The target is the SUKH-4 immunity protein of a toxin-antitoxin system, or possibly one domain of it.

Target sequence: MSETELLALLRELDDPERLEQPRHYDPAATRLAFGGLVRRLEADFGAPCDFERDTQDSSEYGRVHVPAEATIRGTRIVICVSKFGSLAEVCADNPGAYLGTDEACAEGVLDPADLATVERALAELGYVSVPEELLETDYEGPSDLGFFAARPTWWTRFFGFM

Starting binder: GDEARERIEEIVFAAGRRMEAGPARGERLPDIYREIREEHAEDLTPDEQALLERLLSEAIHEVRRQRRR

Folding the sequences together gives this model.
């Protein structure tokens, strides 16, 4: 999906009346899909993956942790999942620590083969992976995020506290 | 409970100040983040560690926004 198509999707998902979760949020379906992602990553990496889910006061649904011991470079991989639109972000180690997977790969903390494994799992399970570089752009939509962040970004909108 | 959340919020506030000062001290954001998480790992429950990581993610995103200005 191109950057233009991703941004159009973010604008489409952006309902100013629904900051924390989408209008027709289906928690049972979201939990089922998320469990499938956890099991898929456990199978792909051959290790148990810790996770958090059903996050309160946030547009983020949860996180899956591929343990450091299971990755080629010995750095854990964290997959953040939004409550909105099956949006996901792949992070090397702590979310936000690197400006996207390009930076993490260039610095040698994320192996491109491990990244490809995660991205394939996300795509096959119907998630939309959004690069951190796009998420870090200024939020220009109609939602009122001013009380949660000064100069919010698309990350604020779909993965931040609300 | 409330005492643990307040402690986590204090840790995050101090982390944010350190992250803001990082360039002048030659400290990189990923190293600061990892050190703080590791420093507190033994003192926090898994739920508290998850909260710490979420709040640290917010702090680092705020620092990145400030640096763009």
């Amino acid at each position: 999906m191109s950057e233009t198509e991703l941004l159009a999707l973010l604008r489409e998902l952006d309902d100013p009346e629904r900051l924390e979760q989408p209008r027709h949020y289906d928690p049972a379906a979201t939990r089922l899909a998320f469990g499938g992602l956890v099991r898929r990553l456990e199978a792909d990496f051959g290790a148990p993956c810790d996770f958090e889910r059903d996050t309160q006061d946030s547009s983020e649904y949860g996180r899956v942790h591929v343990p450091a011991e299971a990755t080629i470079r010995g750095t854990r991989i964290v997959i953040c999942v939004s409550k909105f639109g099956s949006l996901a972000e792949v992070c090397a180690d702590n979310p936000g620590a690197y400006l996207g997977t390009d930076e993490a790969c260039a610095e040698g903390v994320l192996d491109p083969a491990d990244l490809a494994t995660v991205e394939r799992a996300l795509a096959e399970l119907g998630y939309v992976s959004v690069p951190e570089e796009l998420l870090e752009t200024d939020y220009e939509g109609p939602s009122d995020l001013g009380f949660f962040a000064a100069r919010p970004t698309w990350w604020t909108r779909f993965f931040g506290f609300m | 409970g409330d005492e643990a959340r307040e402690r986590i919020e204090e840790i995050v506030f101090a982390a944010g100040r350190r992250m803001e000062a990082g360039p002048a001290r030659g400290e990189r954001l990923p190293d600061i983040y990892r050190e703080i998480r590791e420093e507190h790992a033994e003192d926090l429950t898994p739920d508290e560690q998850a909260l710490l990581e979420r709040l640290l993610s917010e702090a680092i995103h705020e620092v990145r926004r400030q640096r763009r200005r």

The site included the target's D93–L99 loop, the nearby R76, and a surface around W155 bordered by acidic residues. The 69-residue minibinder met it mainly with its second and third helices. All structures and binding outcomes here were computed, and none was measured. Substitutions always refer to the binder, and each variant was compared with the baseline, the best design up to that point.

The L55→G/S57→A variant was predicted to bind worse, and the model could not place it reliably. L55 had rested against target F161, while S57 had hydrogen-bonded to target R63 and the P95 backbone. Losing these contacts, or loosening the helix with glycine, may have been responsible.

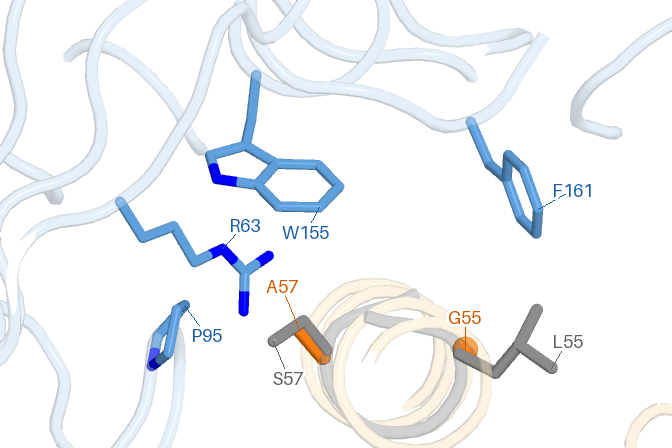
S57→A and L55→G near target R63, P95, W155 and F161, with old side chains gray, new ones orange and target residues blue. Each close-up shows one of several predicted models, with close polar atoms joined by dashes; some don't hold up in repeat predictions, and the text doesn't count them.

Once E58→V/R69→Q was introduced, the predicted interaction strengthened greatly, and this became the baseline. V58 kept glutamate's contact with target W155 but gave up G160 and F161, while binder L55 moved from target F161 to M162. Valine plausibly suited the tryptophan better than a carboxylate did, and Q69 removed a positive charge beside target R151. Either could explain the gain.

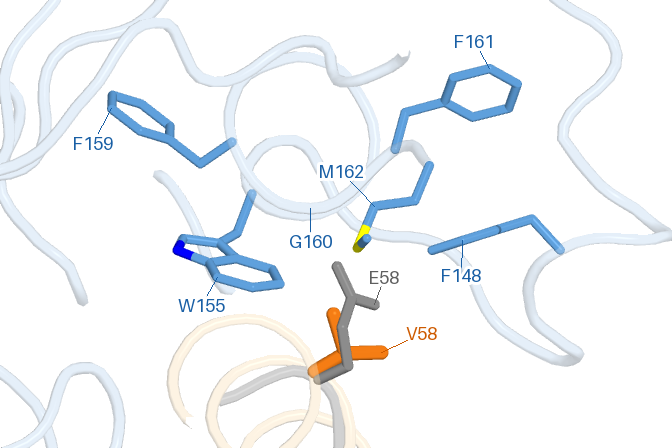
E58→V beside target W155, F148 and F159–M162.

Honestly, the R28→K/I60→L mutant looked like a step backward in the predictions. K28 lost arginine's salt bridge with target E107. L60 still lay against target G96 and A97, though its different branching may have fitted that loop less well, and binder R37 lost its hydrogen bond to target N94.

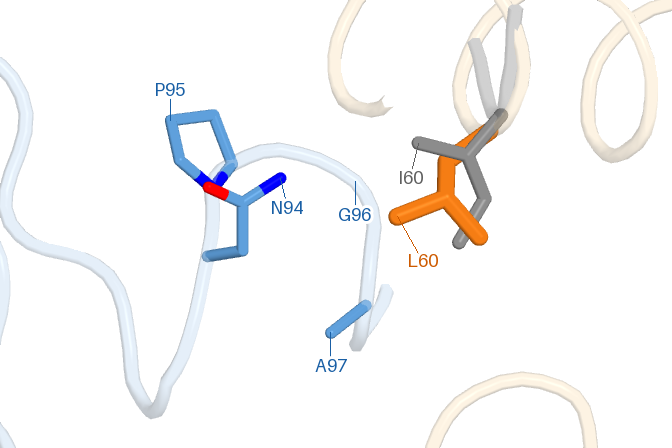
I60→L against target N94–A97.

The A50→R/V58→F variant was also expected to bind worse. R50 touched target E52, as alanine had, without forming a salt bridge. F58 reached target F148 as well as W155, so the contacts did not explain the decline.

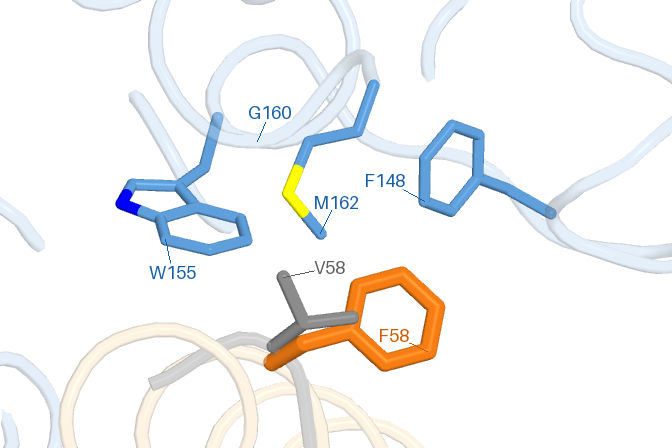
V58→F near target F148, W155, G160 and M162.

With R28→K/Y33→S, the modelled interaction strengthened, and this became the baseline. Tyrosine had only leaned on target N94, whereas serine hydrogen-bonded to it through both side chain and backbone. K28 again lacked the bridge to target E107, so the likelier source of the gain was a small polar residue settling close to the loop, though neither substitution was tested alone.

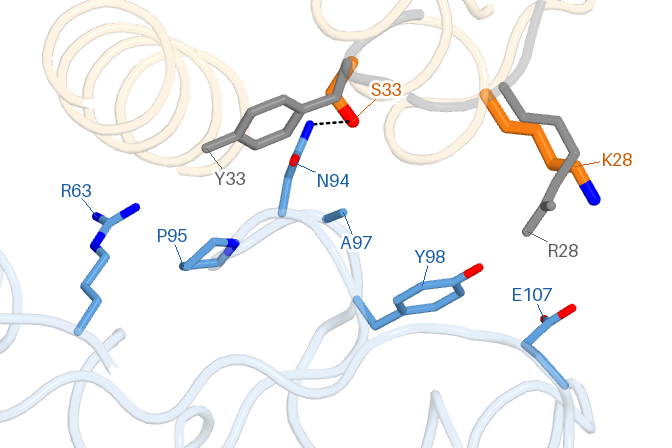
Y33→S and R28→K with target N94, P95, A97 and E107.

The L29→F/L55→M mutant looked like a wash computationally, so the baseline stayed. F29 made firmer contact with target A97, while M55 only grazed M162. Hydrogen bonds to target N94 vanished from binder S33 and R37 but appeared at S57, so gains and losses may have cancelled.

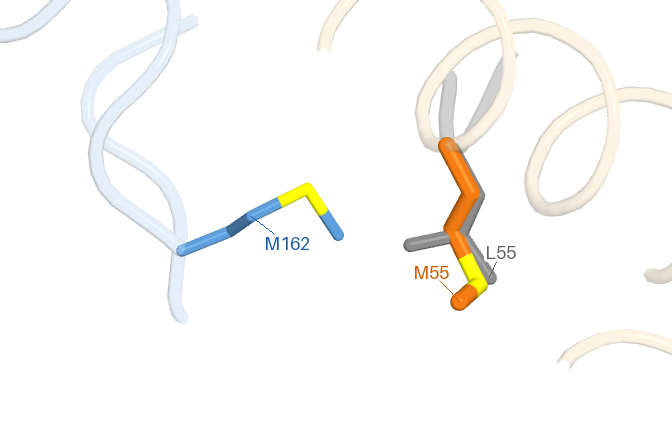
L55→M beside target M162.

The R34→Y/R37→N variant was predicted to bind far worse, with no dependable bound arrangement. R34 had only brushed the target, but R37 had formed a salt bridge with target D93 and a hydrogen bond with N94. Short, neutral asparagine probably could not replace it.

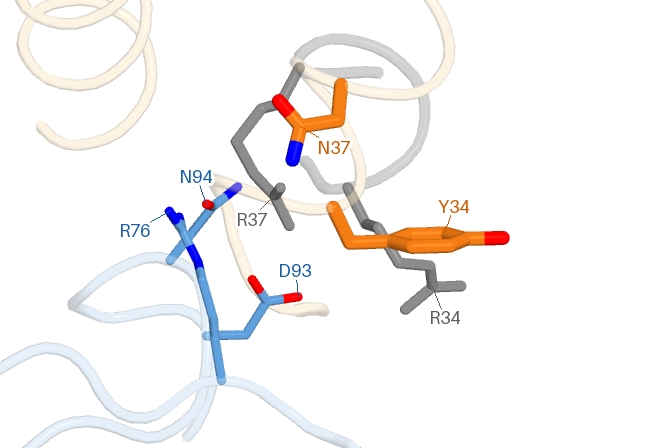
R37→N and R34→Y near target R76, D93 and N94, with the variant overlaid on the earlier design's pose.

Once P30→E/L51→D was introduced, the predicted interaction weakened sharply and the binder's placement became uncertain. P30 had nestled against target A97 and Y98, and L51 had lightly touched M162. Adding carboxylates beside these largely nonpolar groups, on an already acidic target, was a plausible cause.

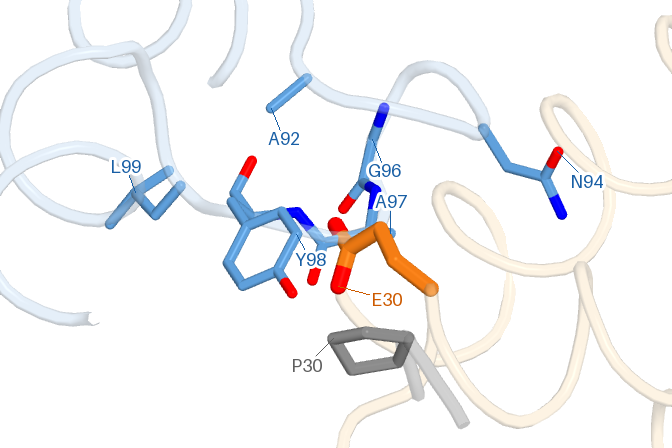
P30→E near target N94, A97, Y98 and L99, with the variant superimposed on the earlier design's pose.

The R34→Q/R37→H mutant looked like a big step backward in the model. Q34 skimmed target D93 and N94 just as arginine had, but H37 made no lasting contact. That pointed to R37's reach and charge as the important loss.

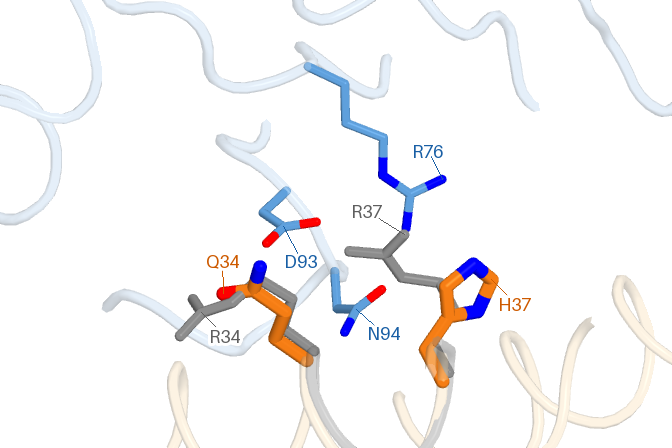
R37→H and R34→Q with target R76, D93 and N94.

The A50→R/R64→G variant was expected to bind much worse. R64 had hydrogen-bonded to the backbone of target G96 and A97, lain along Y98 and L99, and paired with E103. Glycine kept none of this, and R50 hardly reached target E52. A50→R had appeared in a milder decline earlier, so removing R64 probably accounted for much of this one.

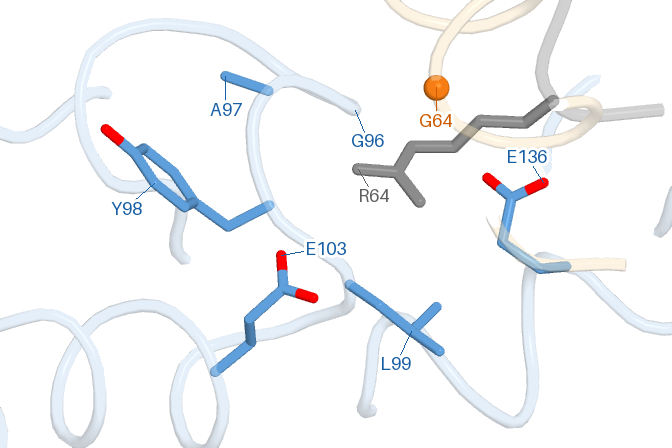
R64→G opposite target G96–L99, E103 and E136.

With S33→Q/R37→Y, the computed interaction weakened greatly. Q33 found the backbone of target P95 but lost serine's hydrogen bonds to N94. Y37 failed to engage the target consistently, again leaving target D93 without its arginine partner.

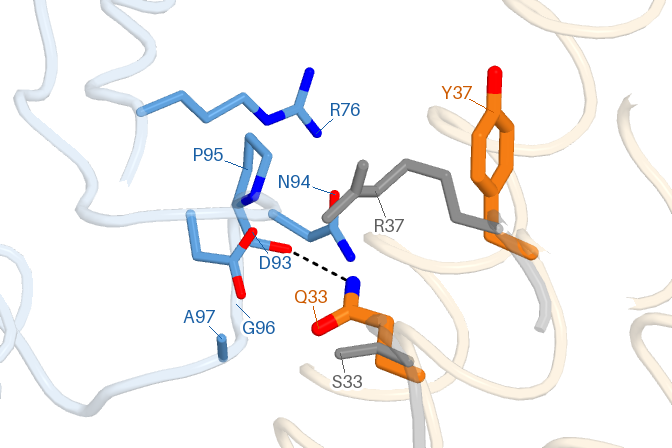
S33→Q and R37→Y near target R76 and D93–A97.

Honestly, the R54→W/Q69→D mutant looked like a wash in the predictions and was not kept. R54 had touched target T55, whereas W54 spread over target Q56, S58, G160 and M162 and hydrogen-bonded to the F159 backbone. Meanwhile, binder L55 lost target M162, and D69 made only faint contact with target R151 despite its opposite charge. The broader footprint brought no net benefit in this pair.

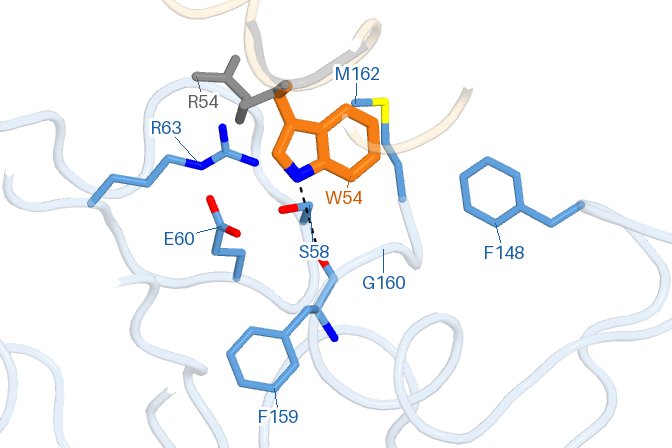
R54→W among target S58, F159, G160 and M162.

The R37→K/R64→K variant was predicted to bind far worse, and the binder shifted. K37 lost target D93 and N94 but stayed near the like-charged R76. K64 bonded to the target's G96 and Y98 backbone and traded E103 for E132. Both charges were preserved, which suggested that arginine's broad hydrogen-bonding head mattered at one or both positions.

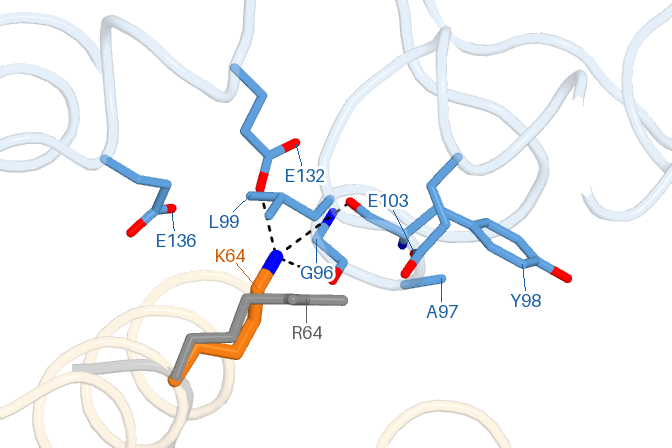
R64→K with target G96–L99, E103, E132 and E136.

Once E53→Q/Q69→S was introduced, the modelled interaction weakened markedly. Neutral Q53 could not keep the salt bridge to target R76, S69 scarcely met target R151, and binder S33 lost its hydrogen bonds to target N94. E53 may also have offset repulsion between target R76 and binder R37.

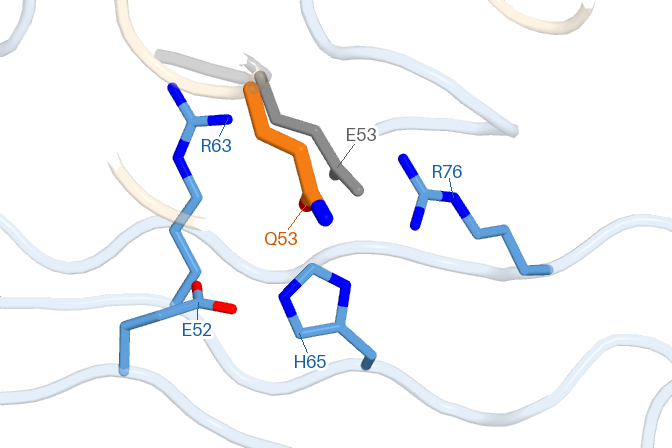
E53→Q near target E52, R63, H65 and R76.

The L55→V/H61→N mutant looked like a major setback computationally, with no trustworthy placement. H61 had hydrogen-bonded to target E132, E136 and W155 while sitting against the tryptophan, a combination asparagine would struggle to reproduce. Shortening L55, which had touched target M162, could also have contributed.

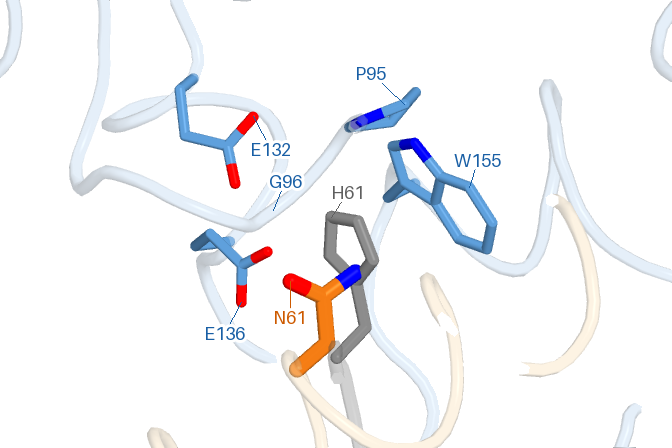
H61→N near target P95, G96, E132, E136 and W155.

The S57→R/E62→D variant was expected to bind much worse, and its position on the target was unresolved. E62 had made no persistent contact, whereas S57 had fitted against target W155 and hydrogen-bonded to R63. Arginine there probably brought crowding and charge repulsion, though aspartate could also have weakened the helix.

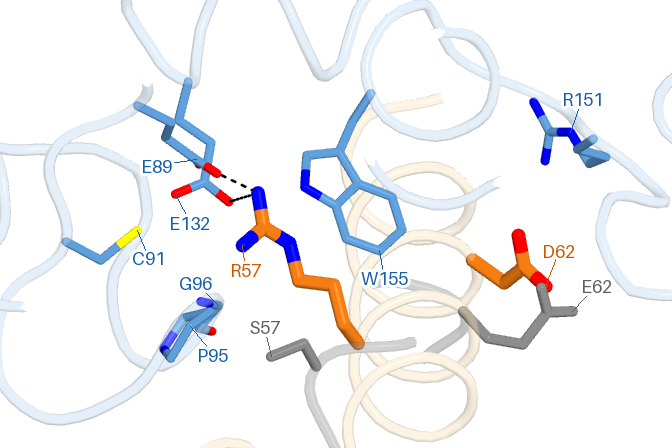
S57→R and E62→D with target P95, E132, R151 and W155.

With R37→F/R54→N, the predicted interaction fell steeply, and the model settled on no reliable complex. Phenylalanine could supply neither R37's salt bridge to target D93 nor its hydrogen bond to N94. R54's modest contact with target T55 seemed the smaller stake.

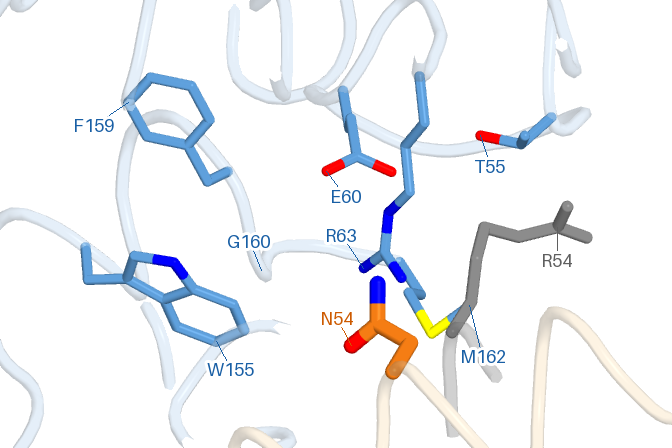
R54→N near target T55, E60, R63 and M162.

The L29→A/S33→P mutant looked like a step backward in the model. A29 lost leucine's light contact with target A97, and P33 touched target N94 without hydrogen-bonding to it. Proline lacks both a hydroxyl and a backbone NH, and it may have distorted the helix, since binder P30 also left target A97 and Y98.

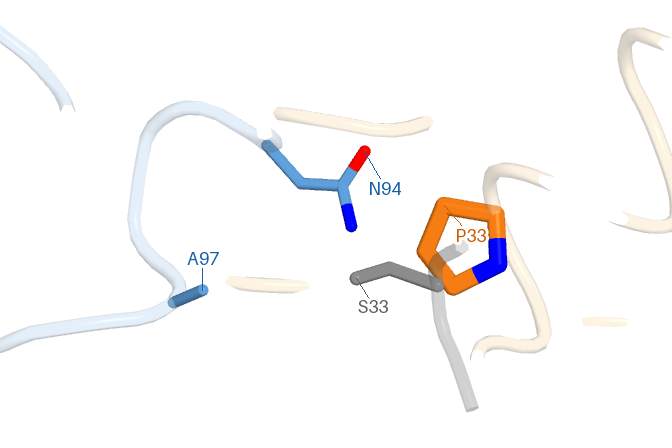
S33→P beside target N94 and A97.

The best design overall therefore carried R28→K/Y33→S/E58→V/R69→Q. It had a confidently modelled interface and was predicted to bind far better than the start.

Final binder: GDEARERIEEIVFAAGRRMEAGPARGEKLPDISREIREEHAEDLTPDEQALLERLLSVAIHEVRRQRRQ

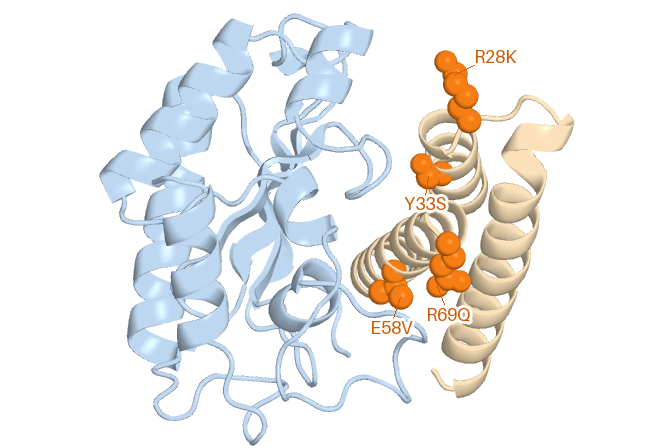
The final complex, with the target pale blue, the binder pale orange and side chains that differ from the start as orange spheres.

Taken together, the predictions favored a binder that gripped the target's D93–L99 loop with precise polar contacts. That meant arginine at binder position 37 for target D93 and N94, a small hydrogen-bonding serine at 33 for N94, and arginine at 64 for the loop backbone and E103. Binder P30 and I60 supplied compact nonpolar contact along the same loop, and an acidic residue at 53 paired with target R76.

Around target W155, they favored a small polar residue at binder position 57, a compact hydrophobe at 58 and histidine at 61, which also reached target E132 and E136. Neutral glutamine at 69 sat against target R151.

The predictions argued against replacing binder R37 or R64, even with lysine, and against bulk at 57 or 58, proline at 33 and acids at 30 or 51. Extra hydrophobic bulk at 29 or 54 was tolerated without evident benefit. Because the substitutions came in pairs, these preferences remained inferences, best supported at position 37, where every variant that replaced the arginine was predicted to bind far worse.